# Shaping a minibinder against PilZ

The target is the type IV pilus assembly protein PilZ from Psychromonas.

Target sequence: MIIGQDERRLFHRMAIESTVKIILNEQEYQGICKDLSSTGMSVRLTDNIVQHGDKIEIKLGEEGSRFPPFSANATVVRMSEHDDHYMAALELTAVT

Starting binder, 63 residues: NPEPLYAIELPSGEIIELTEQKLRISRTAAEYAIGFAKSERRRRFYENALEQVEKLIEEIEAQ

The two are predicted to dock like this:
């Protein structure tokens, strides 16, 4: 196969390190976006604030960012507990 | 009616078809990927994709 699985996901999941805001039930939380693709995002969190099935809004492009602001609706697909943090896997469903 | 799909051609020649919402998500993903790209080849890959995505979004918005 000349074309790998990453190209079928369109734009290789890029390792990035960008602050992201998560909005759940009108409360704001902050995490670190660790990767982004055409359909998904992984977020590092210090606390267990979301769970599988939660519907949230995310925002990238904080004040002073060199990137355009971006917001989208997402669904939490998975939470994974690690030694000193949590990883949330998100499916992005619509730009807001 | 089925949701329209928009085509992006990869440098390999493969065609990837996206819904409008995935196209808009892909614009941001490409912008971030360009900003974090560690090689000229990777940056050019995402720049090419971004150019196509932006053109398609412009066409959608002109409708």
């Amino acid at each position: 196969m000349i074309i790998g699985q990453d190209e079928r996901r369109l734009f290789h999941r890029m390792a990035i390190e960008s602050t992201v805001k998560i909005i759940l039930n009108e409360q704001e939380y902050q995490g670190i976006c660790k990767d982004l693709s055409s359909t998904g995002m992984s977020v590092r969190l210090t606390d267990n604030i979301v769970q599988h099935g939660d519907k949230i809004e995310i925002k990238l492009g904080e004040e002073g960012s060199r990137f355009p602001p971006f917001s989208a609706n997402a669904t939490v697909v998975r939470m994974s507990e690690h030694d000193d943090h949590y990883m949330a896997a998100l499916e992005l469903t619509a730009v807001t | 009616n089925p949701e329209p799909l928009y085509a992006i051609e990869l440098p390999s020649g493969e065609i990837i078809e996206l819904t409008e919402q995935k196209l808009r998500i892909s614009r941001t993903a490409a912008e971030y990927a360009i900003g974090f790209a560690k090689s000229e080849r990777r940056r050019r890959f995402y720049e090419n994709a971004l150019e196509q995505v932006e053109k398609l979004i412009e066409e959608i918005e002109a409708q």

The binder lays its first helix across the target, with Ile25 against target Ser38, Phe70 and Leu92, and Tyr32 among target Ile16, Ser18, Leu60 and Phe67. Its strands and second helix meet the target's Glu7 to Met14 stretch.

All structures and outcomes here come from computation, not experiment. Each round is compared with the reference, the best design so far.

## Round 1

Binder Ile25 rests against target Ser38, Phe70 and Leu92. What does Ile25→Phe do?

Prediction: The variant comes out behind, with no reliable binding pose. A rigid aromatic ring may be too bulky for this site.

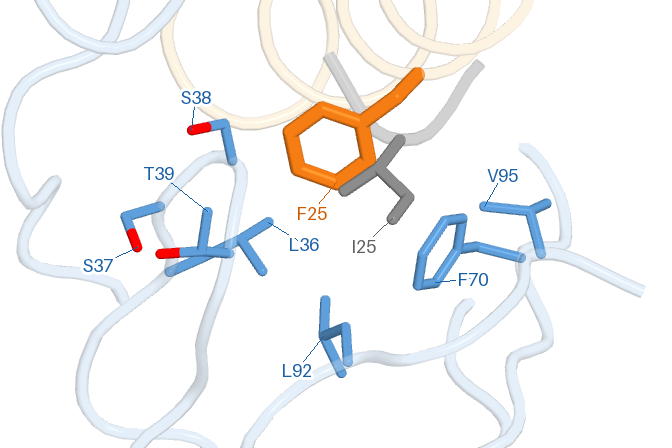
Ile25→Phe near target Ser38, Phe70 and Leu92, with the old side chain gray, the new one orange and target residues blue. Only one of the repeated predictions is pictured each time, with dashes for its possible hydrogen bonds; only those that persist from model to model count as bonds in the text.

## Round 2

Binder Ala33 touches target Met14. How does Ala33→Glu fare?

Prediction: It falls behind, and its placement becomes uncertain. Pressing a charge against nonpolar methionine is probably costly.

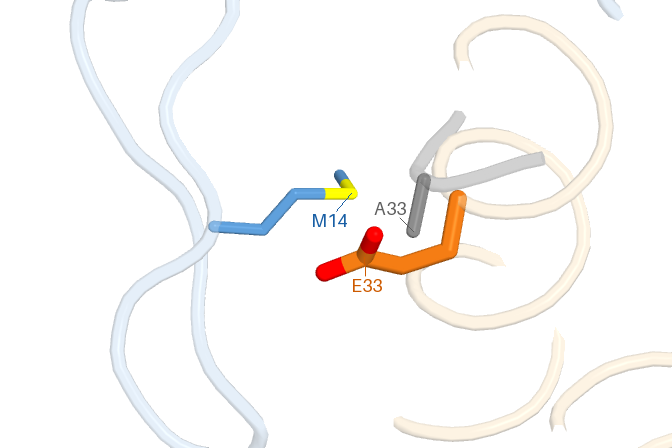
Ala33→Glu beside target Met14.

## Round 3

Binder Ile16, Lys22 and Ala29 contact target Leu10, Thr39 and Leu36, respectively. What follows from Ile16→Phe/Lys22→Glu/Ala29→Pro?

Prediction: The trio comes out behind, without a dependable pose. Proline could disrupt the first helix, but the three effects cannot be separated.

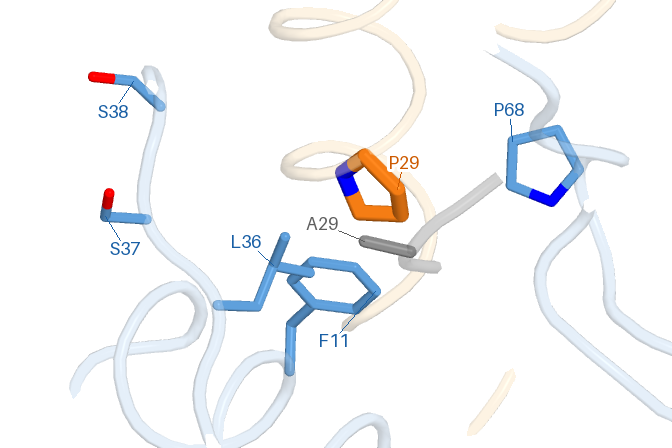
Ala29→Pro near target Phe11, Leu36 and Ser38.

## Round 4

Binder Lys22 lies against target Thr39. What happens with Lys22→Asn alone?

Prediction: This design also lands behind, with no convincing pose. Asparagine may be too short to reach the target, and it tends to be unfavorable in helices.

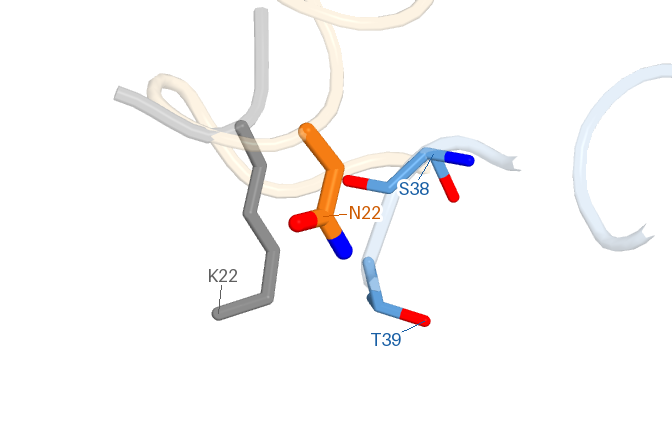
Lys22→Asn beside target Ser38 and Thr39.

## Round 5

Binder Ala33 still touches target Met14. Where does Ala33→Leu leave the design?

Prediction: It comes out about level, and alanine stays. Leucine reaches target Phe11, Met14 and Leu36, while other contacts shift toward target Leu92 to Ala94 and away from Ser38, Thr39 and Pro68. Gains and losses may cancel. Since leucine fits, glutamate's problem was more likely charge than size.

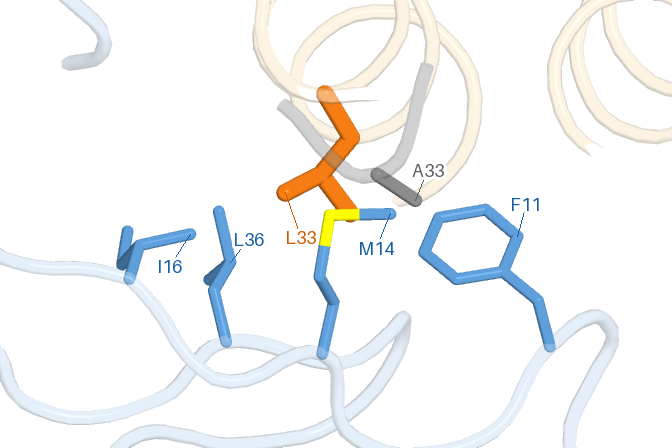
Ala33→Leu among target Phe11, Met14 and Leu36.

## Round 6

What does Lys22→Gln do at the binder position that touches target Thr39?

Prediction: Glutamine comes out ahead and enters the reference. It contacts both target Ser38 and Thr39, and binder Glu14 now meets target Arg8. Neutral, polar and longer than asparagine, it plausibly suits these hydroxyl-bearing neighbors.

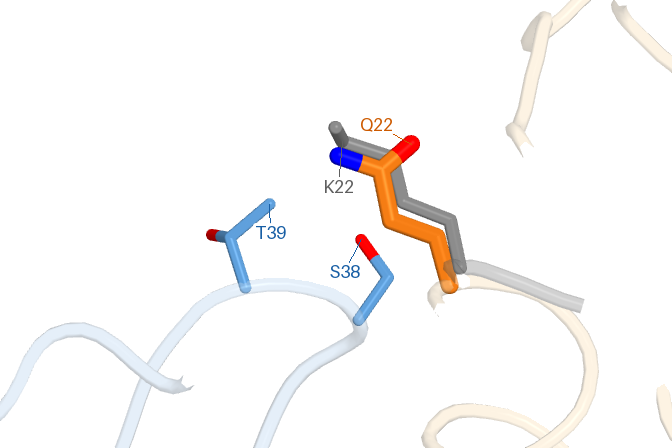
Lys22→Gln beside target Ser38 and Thr39.

## Round 7

Binder Phe36 covers target Ile16, Glu17 and Phe67. What is the effect of Phe36→Leu?

Prediction: The mutation puts the design behind. Leucine keeps target Ile16 and Phe67 but loses Glu17, suggesting that the ring's breadth matters.

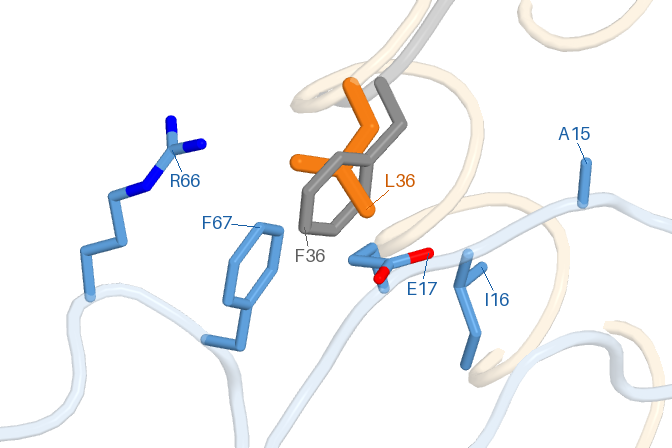
Phe36→Leu near target Ile16, Glu17 and Phe67.

## Round 8

Binder Leu18 contacts target Phe11, Ala30 grazes target Met14, and the Gly35 backbone hydrogen-bonds to target Arg66. How does Leu18→Thr/Ala30→Met/Gly35→Met compare?

Prediction: It ends up behind and cannot be reliably placed. Lost nonpolar contact at 18 or crowding at 35 might contribute, though neither is tested alone.

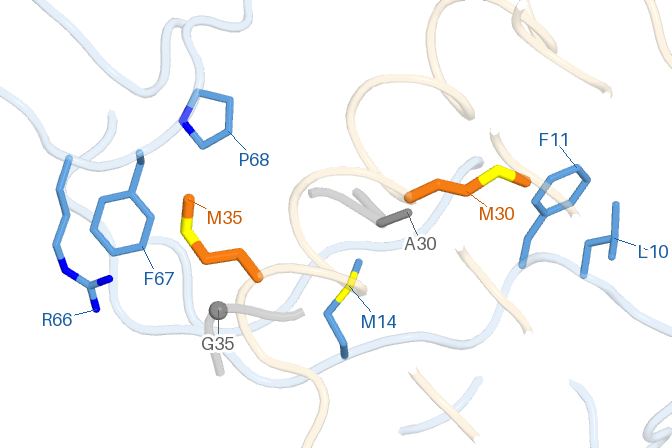
Gly35→Met and Ala30→Met, with target Phe11, Met14, Arg66 and Phe67.

## Round 9

With binder Phe36 still against target Ile16, Glu17 and Phe67, what comes of Phe36→Ser?

Prediction: Serine comes out behind too. It only brushes target Ala15, Ile16 and Glu17, and binder Gln22 loses target Thr39. New contacts with target Arg8 and Val95 apparently cannot replace the ring.

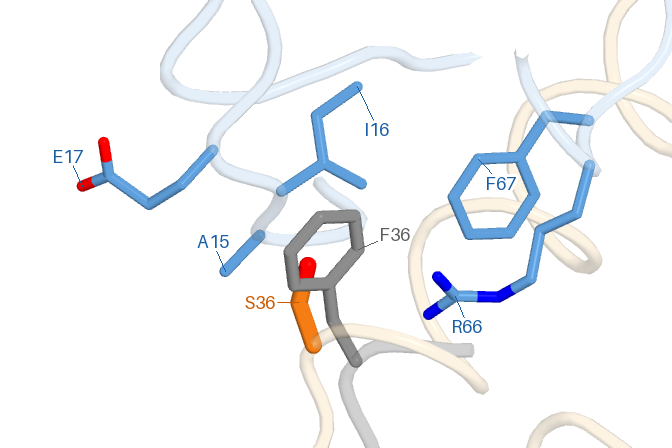
Phe36→Ser near target Ala15, Ile16, Glu17 and Phe67.

## Round 10

Binder Glu31 sits on target Pro68. How does Glu31→Ile turn out?

Prediction: The design moves ahead and becomes the reference. Isoleucine touches the same proline, so the benefit probably lies in matching a nonpolar ring with a nonpolar side chain.

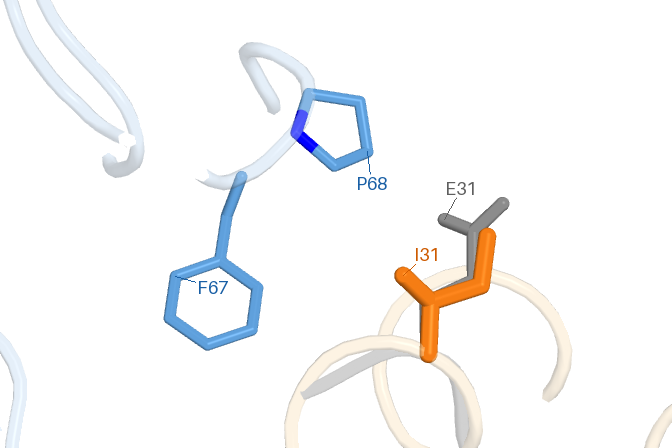
Glu31→Ile beside target Phe67 and Pro68.

## Round 11

In the reference, binder Gln21 touches target Ala94 and hydrogen-bonds to the target's Thr93 backbone. What does Gln21→Asp bring?

Prediction: Aspartate comes out behind. It holds no consistent contact with the target, perhaps because it is short and its charge favors water.

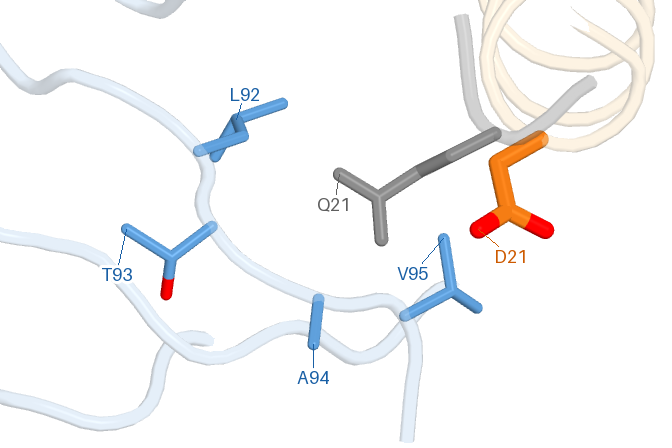
Gln21→Asp near target Thr93 and Ala94.

## Round 12

What about Gln21→Leu, at the same binder position beside target Thr93 and Ala94?

Prediction: Leucine comes out far ahead and is carried forward. It packs against both residues without the hydrogen bond, so nonpolar coverage of this strand seems to matter more. Elsewhere, binder Ser26 and Tyr46 gain target Phe11, while binder residues 10 to 12 release target Glu7.

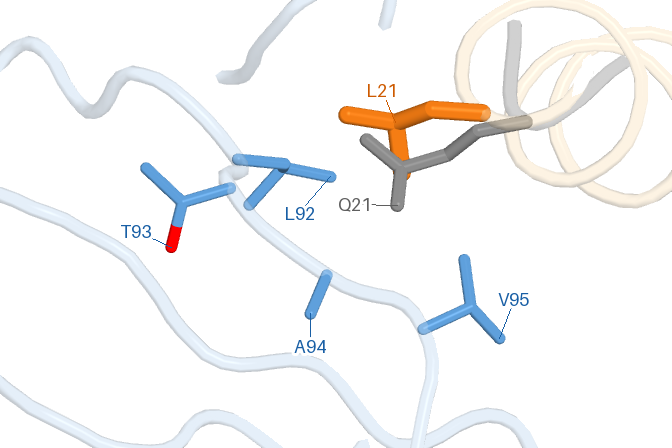
Gln21→Leu near target Thr93 and Ala94.

## Round 13

Binder Glu51, in the second helix, has no lasting target contact. What results from Glu51→Pro?

Prediction: The variant drops behind. Proline makes no lasting contact either, but binder Ser26 and Tyr46 lose target Phe11, and contacts with target Glu7 return. A distorted helix could be affecting the interface from a distance.

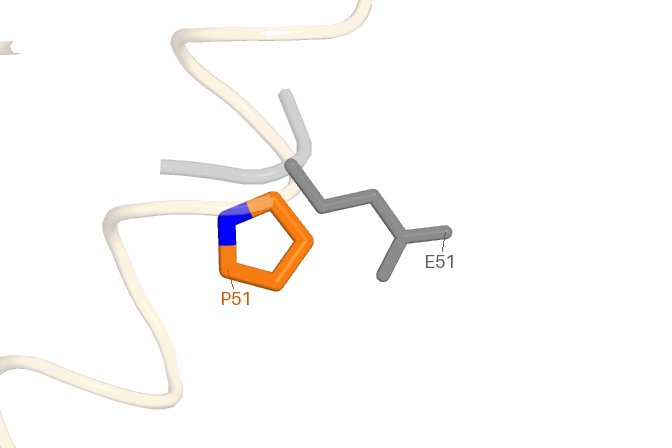
Glu51→Pro, with no target residue close enough to draw.

## Round 14

Binder Ala33 touches target Met14, Phe45 skims target Leu10, and Tyr46 contacts target Phe11 and Met14. How does Ala33→Pro/Phe45→Leu/Tyr46→Arg perform?

Prediction: It comes out far behind, with no trustworthy pose. A proline in one helix and two rings removed from the other are all plausible causes.

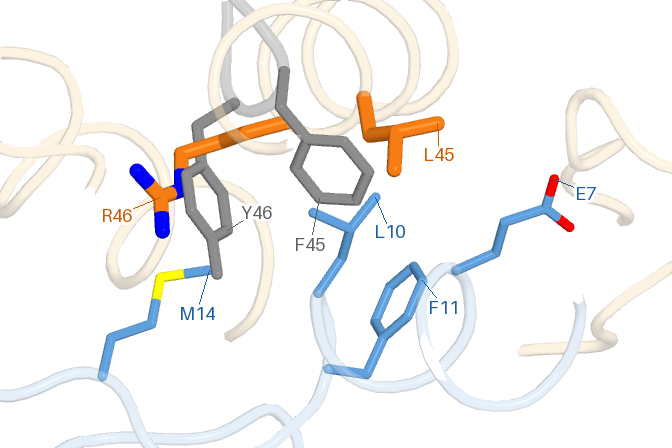
Tyr46→Arg and Phe45→Leu near target Leu10, Phe11 and Met14.

## Round 15

Binder Pro11 has no stable target contact, Ile16 grazes target Leu10, and Ala30 touches target Phe11. What does Pro11→Arg/Ile16→Val/Ala30→Leu do?

Prediction: The combination comes out ahead, and all three mutations join the reference. Val16 meets target Phe11, Leu30 covers target Phe11 and Met14, and Arg11 makes no regular contact. Binder Ile8 and Leu10 also gain target Phe11 as Ser26 and Tyr46 lose it. A better nonpolar enclosure of that ring may explain the result, but no single mutation can be credited.

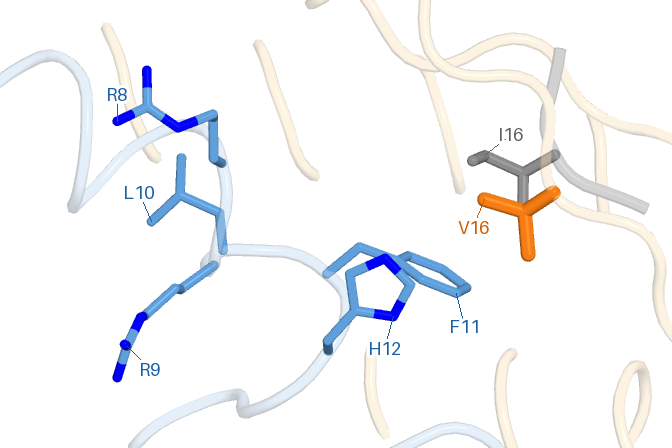
Ile16→Val near target Leu10, Phe11 and His12.

## Round 16

Binder Thr28 leans on target Phe70. What happens with Thr28→Glu?

Prediction: The two designs finish roughly even, so threonine remains. Glutamate keeps the contact, perhaps through its carbon chain while the charge faces water.

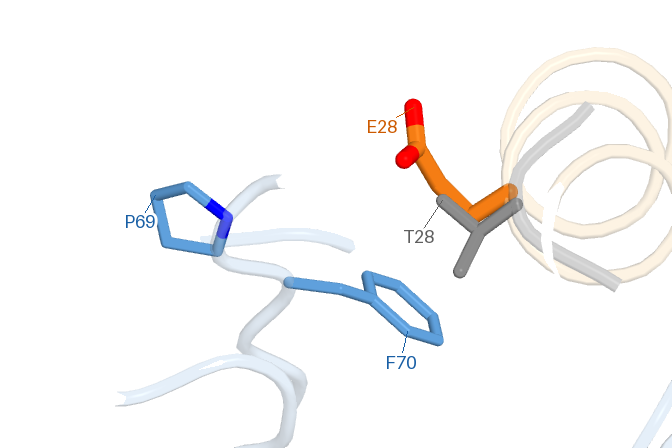
Thr28→Glu beside target Pro69 and Phe70.

## Round 17

Binder Arg11 lacks a persistent target contact, Val16 touches target Phe11, and Gln22 meets target Ser38 and Thr39. How does Arg11→Pro/Val16→Ile/Gln22→Lys, restoring three starting residues, fare?

Prediction: It comes out behind. Ile16 and Lys22 keep those partners and Pro11 touches target Glu7, but binder Leu10 loses target Phe11 and Tyr32 loses target Leu36. The result agrees with the earlier preference for glutamine at 22, without isolating it.

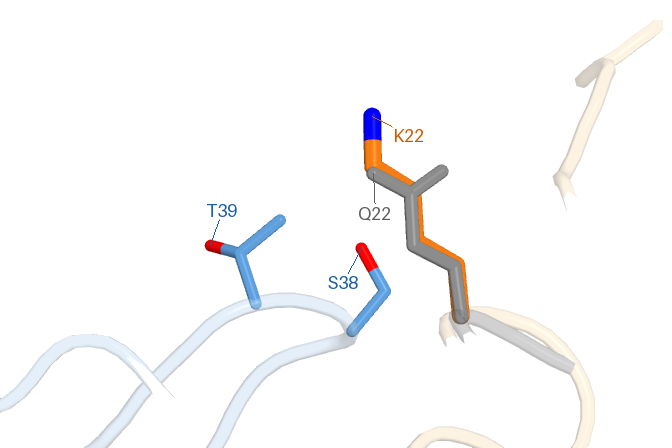
Gln22→Lys beside target Ser38 and Thr39.

## Round 18

Binder Arg42 rests on target Leu10. What is the outcome of Arg42→Tyr?

Prediction: It comes out neither clearly ahead nor behind, and arginine stays. Tyrosine touches the same leucine, suggesting that either side chain can cover it.

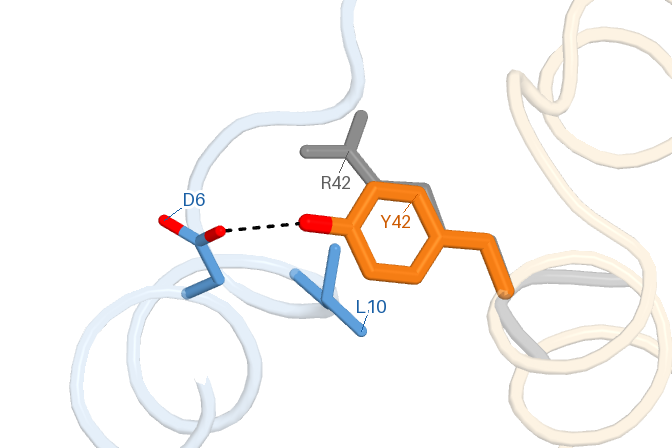
Arg42→Tyr near target Asp6 and Leu10.

## The resulting design

The best design is the reference from round 15, carrying Pro11→Arg/Ile16→Val/Gln21→Leu/Lys22→Gln/Ala30→Leu/Glu31→Ile. It comes out far ahead of the start in the prediction, with a confidently modelled interface.

Final sequence: NPEPLYAIELRSGEIVELTELQLRISRTALIYAIGFAKSERRRRFYENALEQVEKLIEEIEAQ

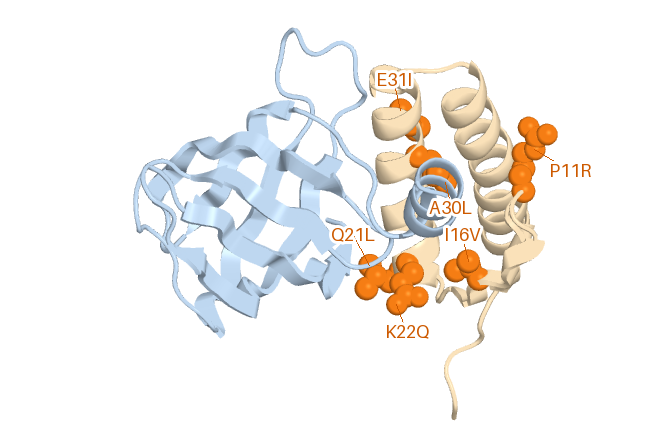
The final complex, with the target pale blue, the binder pale orange and side chains that differ from the start as orange spheres.

## What this target wants

The predictions favor a largely nonpolar face on the binder's first helix: leucine at 21 against target Thr93 and Ala94, isoleucine at 25 against Ser38 and Leu92, isoleucine at 31 on Pro68, and phenylalanine at 36 over Ile16, Glu17 and Phe67. At 22, they favor neutral glutamine beside target Ser38 and Thr39.

In the final model, binder Ile8, Leu10, Val16, Leu18, Leu30 and Phe45 surround target Phe11, while Ala29, Leu30, Ala33 and Tyr46 cover target Met14. Binder Tyr32 packs broadly and hydrogen-bonds to the target's Gly61 backbone, and binder Arg41 forms a salt bridge with target Glu7, though neither is tested by mutation. Binder positions 28 and 42 each tolerate the alternative tried, and 33 accepts leucine.

The predictions disfavor acidic residues at binder positions 21 and 33, asparagine at 22, phenylalanine at 25 and smaller side chains at 36. Every variant with a new helical proline comes out behind, including one where it lies away from the target.